The target is a CinA C-terminal domain-containing protein: MRFTHLEGPILNQEKLVSISFELGELLKSKGYSFTCAESCTGGWVGHSLTSVPGSSEWFGSSFITYSYEAKTQILGVSSSDLDNFGAVSEEIVGQMVSGALSKSGANVGVAISGIAGPTGGTETKPVGTVCFAWKVNDQEIVTSTEHFSGERNDVRYFSVERALLGTIKLLKNT

The starting design is a 79-residue minibinder: QFDVDFDAPSDEELRELNREFISASDEELREMIEDAEAQGASLEEVREYFRRFLRALMERAAEDDDDDGDDDDDFRRRQ

Here is the predicted structure of the unmutated complex.
């Protein structure tokens, strides 16, 4: 039976819509606009944000930079740093969020790069490793590295959730 | 208890429920769903409860924005 007891994240779609609504209310209250740079999440952040009616008021564009070349050409990520640190690194997501903000003109952003699996992990960066960067205006970039469990779409879901909740947390502290 | 009166909640009650939902851990959500199932609800009924709640929340928020007509139509701005 496919309904073994509560596998993986619960109420995924409902939760991401709920979070996106709250983020949109915060952005509107501060007069801020938002962008994101996605890799392993494949556009799911943008999809979640645009599920909120009126999101065009605070969300204008996002970037899906799945390949190394796309990160370099679209977001200005250093090709030598990609070679040195790998795409799944705090160094690279920091450059991704800066590039997304520069290209979009938004003032709040998040970047995500990770290993959703089932392949692609290494001993030091196993499947489920996901790096995040957030930036609000001229504040210092905040980064994090998370280790999620589950299958490919579980890792991707948790990445979207973490990116949006992390943004909310930073906005409430500013 | 959980099926009571989404037709009645104020905007602020809906917003507070949303903040509680956002704050709930996966473990807390699982416990809530397990309790609902023990009371006879199916998982789909629980999902429908949250969908109705979110629809109500977003419809009331949209009433504040409906004068401008910019919702859902980015075409002009992106050209």
């Amino acid at each position: 039976m496919r309904f073994t007891h509560l596998e993986g994240p619960i109420l995924n779609q409902e939760k991401l819509v709920s979070i996106s609504f709250e983020l949109g209310e915060l952005l509107k209250s501060k007069g801020y606009s938002f962008t994101c740079a996605e890799s392993c999440t494949g556009g799911w952040v943008g999809h979640s944000l645009t599920s909120v009616p009126g999101s065009s008021e605070w969300f204008g564009s996002s970037f899906i930079t799945y390949s190394y070349e796309a990160k370099t050409q679209i977001l200005g990520v250093s090709s030598s740093d990609l070679d040195n640190f790998g795409a799944v690194s705090e160094e690279i997501v920091g450059q991704m969020v800066s590039g997304a903000l520069s290209k979009s003109g938004a003032n709040v952003g998040v970047a995500i790069s990770g290993i959703a699996g089932p392949t692609g992990g290494t001993e030091t960066k196993p499947v489920g490793t996901v790096c995040f960067a957030w930036k609000v205006n001229d504040q210092e970039i905040v980064t994090s590295t998370e280790h999620f469990s589950g299958e490919r779409n579980d890792v991707r879901y948790f990445s979207v959730e973490r990116a949006l909740l992390g943004t909310i947390k930073l906005l409430k502290n500013t | 208890q959980f099926d009571v009166d989404f037709d009645a909640p104020s905007d602020e009650e809906l917003r507070e429920l949303n903040r509680e939902f956002i704050s709930a851990s996966d473990e807390e959500l699982r416990e809530m769903i397990e309790d609902a199932e023990a009371q006879g609800a199916s998982l789909e009924e629980v999902r429908e409860y949250f969908r109705r709640f979110l629809r109500a929340l977003m419809e009331r928020a949209a009433e504040d924005d409906d004068d401008d007509g910019d919702d859902d139509d980015d075409f002009r701005r992106r050209q």

The site combines the target's N-terminal loop, the helix carrying E14 to K28, and a loop around P53. Binder helices 1 and 3 lie against the target helix, while helix 2 meets the N-terminal loop. Every binding verdict is computed from a predicted structure, and nothing is measured.

Trial 1, F50L+L57S+M58R, is predicted to weaken binding sharply. In the start, binder F50 rests on target L11 and E14, L57 on target F21, and M58 on target F21 and P53. The variant cannot be placed reliably, plausibly because serine and arginine suit this nonpolar surface poorly.

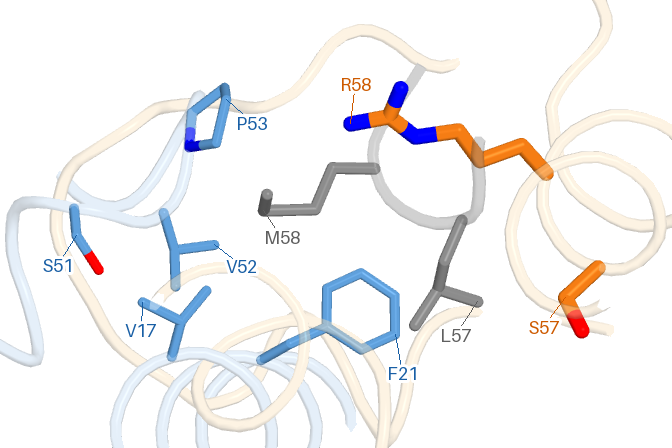
M58R and L57S overlaid on the earlier pose, with old side chains gray, new ones orange, and target residues, including F21 and P53, blue. Throughout, dashed lines are the polar contacts of just the one model drawn; the text counts only contacts that most of the models share.

Trial 2, R15S+F21V+R47Q+R77P, greatly reduces predicted binding. Originally, binder R15 forms a salt bridge with target E25, and binder F21 and R47 both cover target L11 and E14. No dependable pose emerges, and the lost charges and lost ring may both contribute.

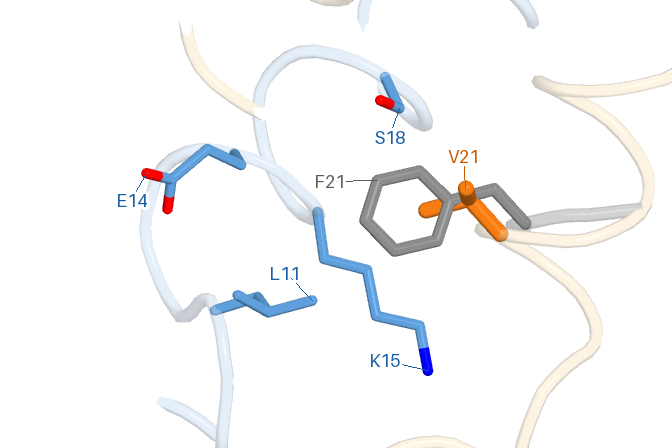
F21V beside target L11, E14, K15 and S18.

With trial 3, I22V+E45D+A62E+F75R, predicted binding improves, making this the current lead. Binder V22 keeps isoleucine's contacts with target S18 and I19 but leaves target E22. Binder E62 grazes target P53, binder R30 gains packing on target I10, and binder D45 and R75 make no lasting contact. These small changes do not clearly explain the gain.

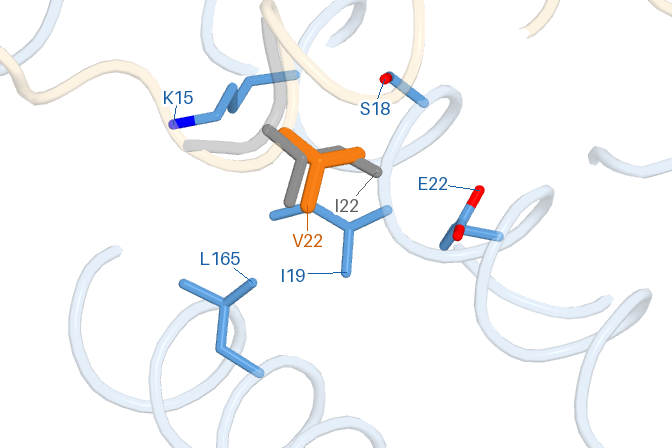
I22V beside target S18, I19 and E22.

Trial 4, R30Q+L43V+M58L, is much less likely to bind than the current lead, by the model. The binder shifts: Q30 loses arginine's hold on target G8 and I10, V43 leaves target F3, and L58 keeps target P53 but loses V17 and F21. With contacts loosened at both ends of the site, no single mutation can be blamed.

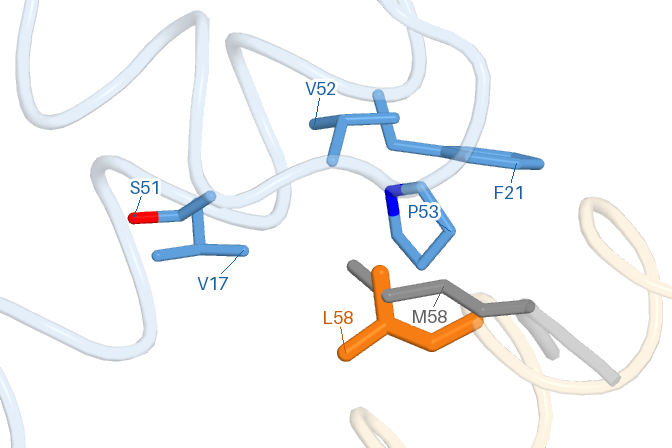
M58L near target V17, F21 and P53.

In trial 5, R19Q+R47F+L54V+L57G, predicted binding falls steeply. The current lead sets L54 against target E14, V17 and S18, and L57 against target F21. The variant has no trustworthy pose. Shortening both leucines probably hollows out the interface, and glycine may also destabilize helix 3.

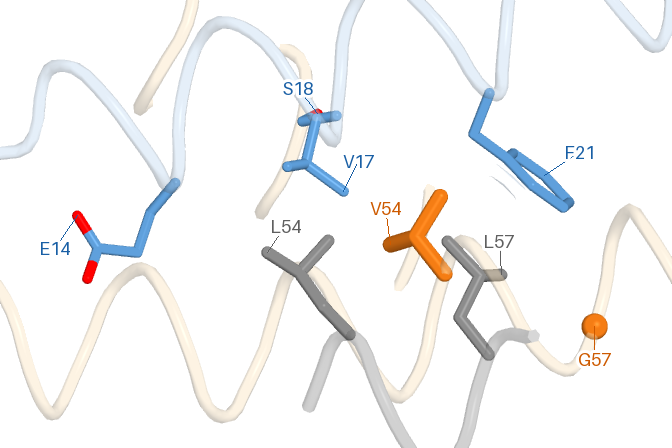
L54V and L57G overlaid on the earlier pose, with target E14, V17, S18 and F21.

Trial 6, F21A+E34V+R47I, is predicted to weaken binding severely. Binder F21 spans target E14, K15 and S18 in the current lead, and R47 leans on target L11. The model cannot settle on a placement. Alanine presumably leaves the ring's space empty, though, as in trial 2, binder R47 changes too.

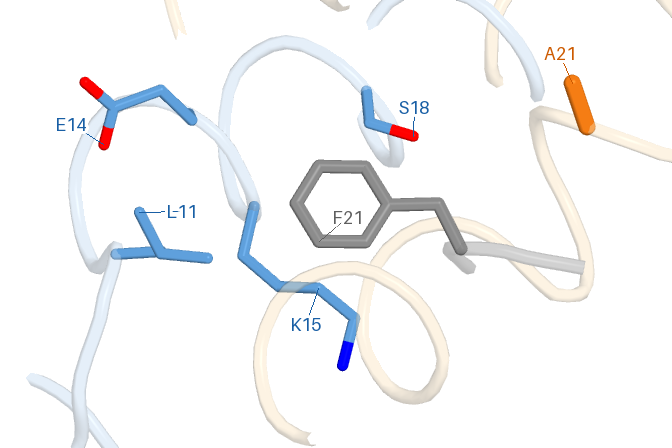
F21A overlaid on the earlier pose, with target L11, E14, K15 and S18.

Trial 7, D11S+D26Q+L43V, is predicted to strengthen binding and becomes the current lead. Where binder D26 only brushes target P9, Q26 packs against it and hydrogen-bonds to the target I10 backbone. Glutamine's longer reach and donor amide are a likely source of the gain. Binder L29 also picks up target L11 and K15, V43 keeps target F3 this time, and binder S11 stays outside the interface.

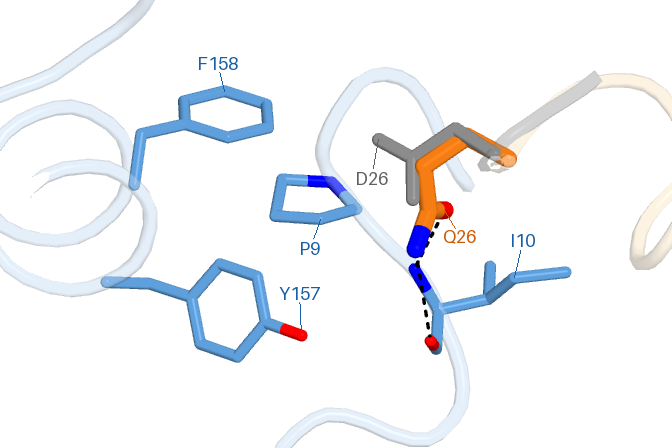
D26Q beside target P9 and I10.

Predicted binding is reduced in trial 8, R15Y+F21M+Q26S. Binder Y15 still lies on target F21 but cannot form the salt bridge to E25, and the short binder S26 loses the hydrogen bond to target I10. Binder M21 covers the same residues as phenylalanine, so the lost polar contacts seem the likelier cause.

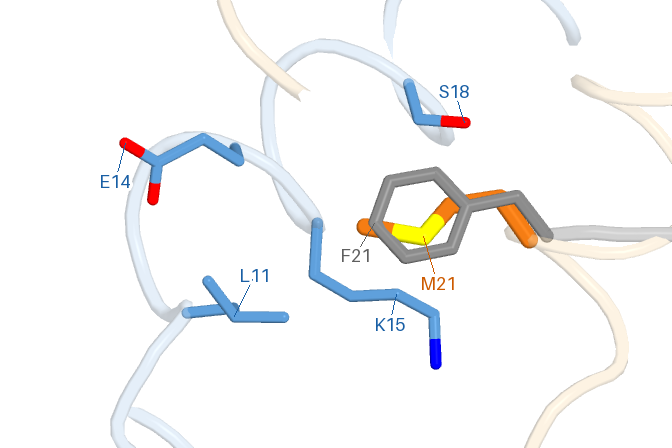
F21M beside target L11, E14, K15 and S18.

Trial 9, N18L+F21W+E62V, is far less likely to bind, by the model. Binder L18 touches target S18 and F21 but cannot make asparagine's hydrogen bonds to S18. Binder W21 keeps only a glancing contact with target K15, suggesting that the larger ring does not fit, and V62 loses target P53.

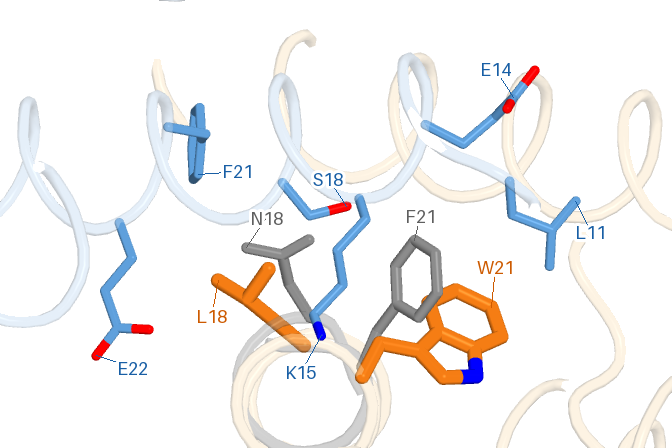
N18L and F21W near target K15, S18 and F21.

Trial 10, E20A+R30Q+D64E, leaves predicted binding about unchanged and is not kept. Binder Q30 trades arginine's hydrogen bond to the target G8 backbone and packing on I10 for light contacts along that loop, while the other two positions make no steady contact. That hydrogen bond appears dispensable here.

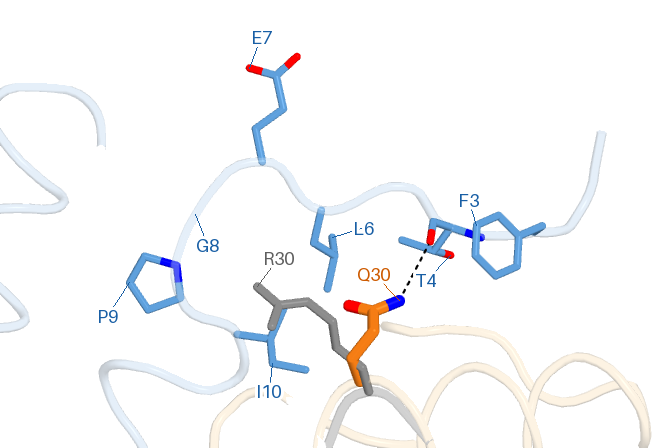
R30Q beside target F3, L6, G8 and I10.

Trial 11, M58L+E59R+D68N, also makes little difference to predicted binding, so the current lead stands. Binder L58 gives up target V17 but holds F21 and P53, suggesting that leucine can do most of methionine's nonpolar work in this background. Binder R59 and N68 do not engage the target.

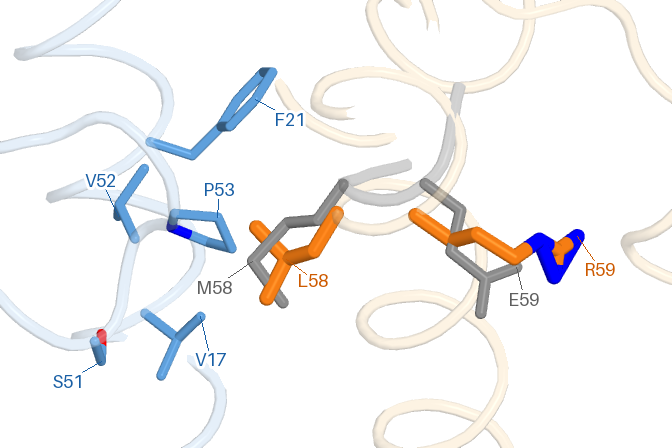
M58L and E59R with target V17, F21 and P53.

For trial 12, V22A+E62D+R75P, predicted binding is greatly reduced. In the current lead, V22 sits on target S18 and I19, and E62 on target P53. No reliable pose is found. The shorter side chains may fall out of reach, and proline may disrupt binder helix 4 even though that position has no steady target contact.

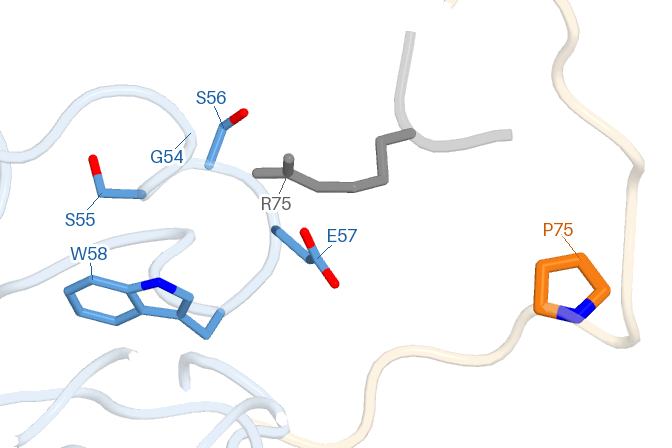
R75P overlaid on the earlier pose, with target G54 to W58.

Trial 13, Q26Y+E37F+E62I, is predicted to weaken binding substantially. Binder Y26 only skims the target, losing the packing on P9 and the hydrogen bond to I10. As with serine, a hydroxyl seems a poor substitute for glutamine's amide. Binder F37 keeps target F3 but loses R2, a natural partner for glutamate, and I62 leaves target P53.

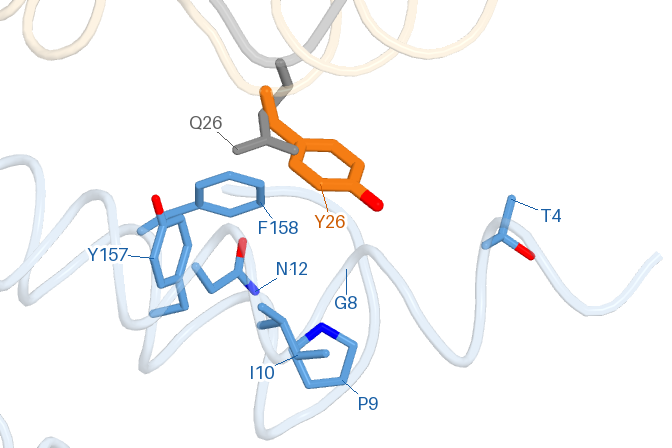
Q26Y near target G8, P9, I10 and N12.

Trial 14, A24G+E37D+E62N, brings a large drop in predicted binding. The current lead's A24 backbone hydrogen-bonds to target K15, while its E37 reaches target R2 and F3 and its E62 reaches target P53. The variant's placement is uncertain, but a floppier loop and shorter side chains could loosen all these contacts.

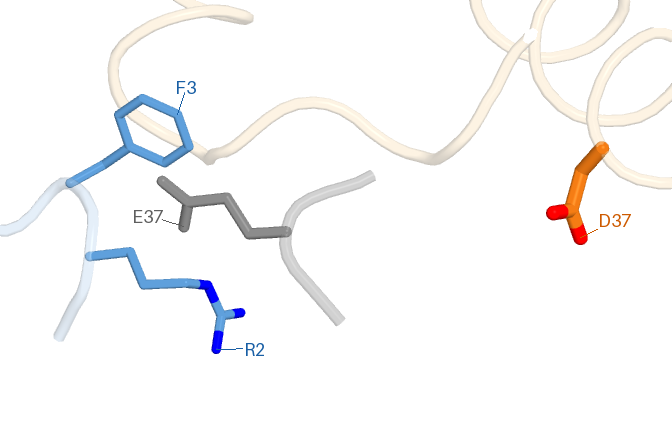
E37D overlaid on the earlier pose, with target R2 and F3.

Predicted binding is essentially unchanged in trial 15, A24L+I33L+M58L, and the mutations are set aside. Binder L24 keeps the bond to target K15, as expected for a backbone contact. Binder L33 adds target F3 and L11 to its contact with I10, while L58 again loses target V17. The extra packing brings no net benefit.

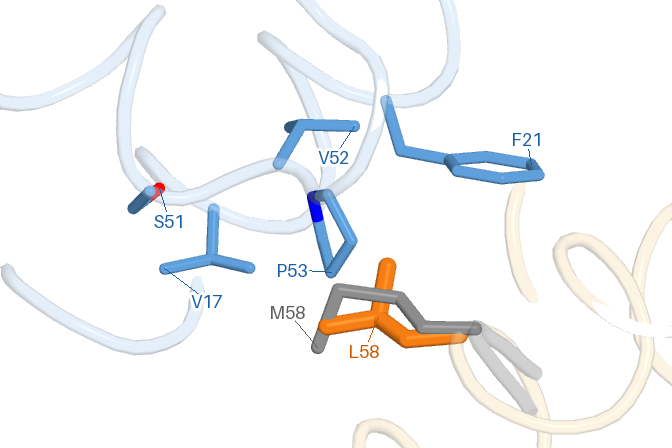
M58L beside target V17, F21 and P53.

Trial 16, F2L+P9M+R30Q, is more likely to bind, by the model, and becomes the current lead. Binder positions 2 and 9 have no steady target contact before or after, and Q30 again exchanges the bond to target G8 for faint loop contacts. The contacts do not explain the improvement. Since R30Q also appears in the neutral trial 10, an indirect effect of the loop mutations is possible.

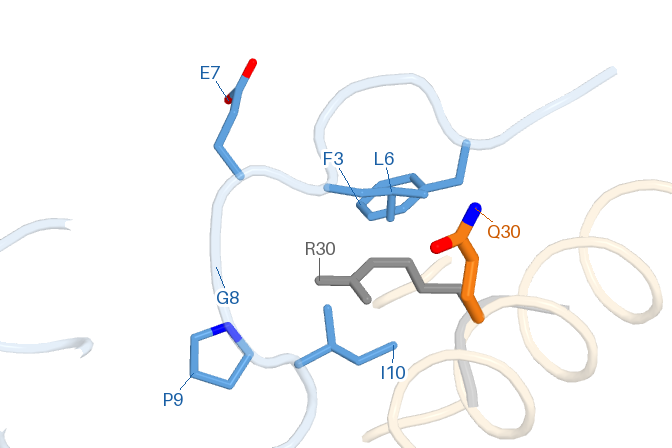
R30Q near target F3, L6, G8 and I10.

Trial 17, N18H+V22Q+A24W+L57V, is predicted to weaken binding sharply. Binder H18 still hydrogen-bonds to the target S18 side chain but no longer to its backbone. Binder Q22 gains hydrogen bonds to target K15, S18 and E22 but gives up packing on S18 and I19. Binder W24 and V57 keep their partners, yet the salt bridge from binder R15 to target E25 disappears, and binder D65 ends up near that like charge. The new hydrogen bonds apparently cannot offset these losses.

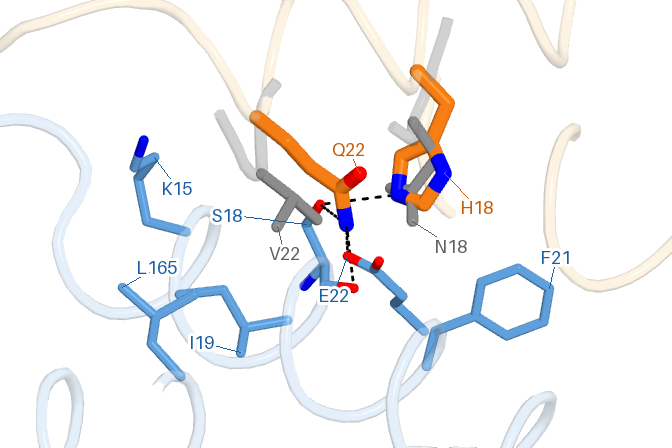
V22Q and N18H with target K15, S18, I19 and E22.

The best design comes from trial 16 and has much stronger predicted binding than the start: QLDVDFDAMSSEELRELNREFVSASQEELQEMIEDAEAQGASVEDVREYFRRFLRALMERAEEDDDDDGDDDDDRRRRQ

It carries I22V+E45D+A62E+F75R, D11S+D26Q+L43V and F2L+P9M+R30Q.

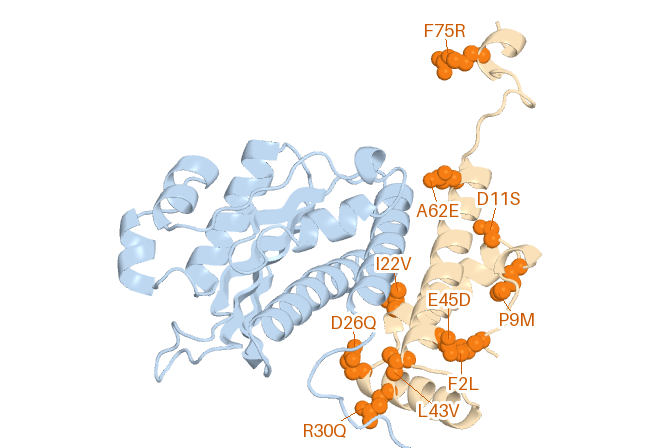
The whole final complex, with the target pale blue, the binder pale orange and side chains that differ from the start as orange spheres.

The predictions favor a nonpolar face along the target helix, although mutations always come in groups, so each positional preference is an inference. On the binder, that means phenylalanine at 21 over target E14, K15 and S18, a branched aliphatic residue at 22, and F50, L54 and L57 running from target L11 to F21. Binder position 58 takes methionine or, in the trial 7 background, leucine.

Around this face, the predictions favor polar side chains of the proper reach: binder N18 for target S18, Q26 for the target I10 backbone, and E37 and E62 against target F3 and P53. Salt bridges join binder R15 to target E25, binder R47 and R51 to target E14, and binder D65 to target K28. Binder position 24 works through its backbone and accepts alanine or leucine, while position 30 accepts glutamine in designs carrying Q26. The predictions disfavor combinations that shrink the central nonpolar residues or make them polar, put tryptophan at binder position 21, or replace binder R15, N18, Q26 or E62.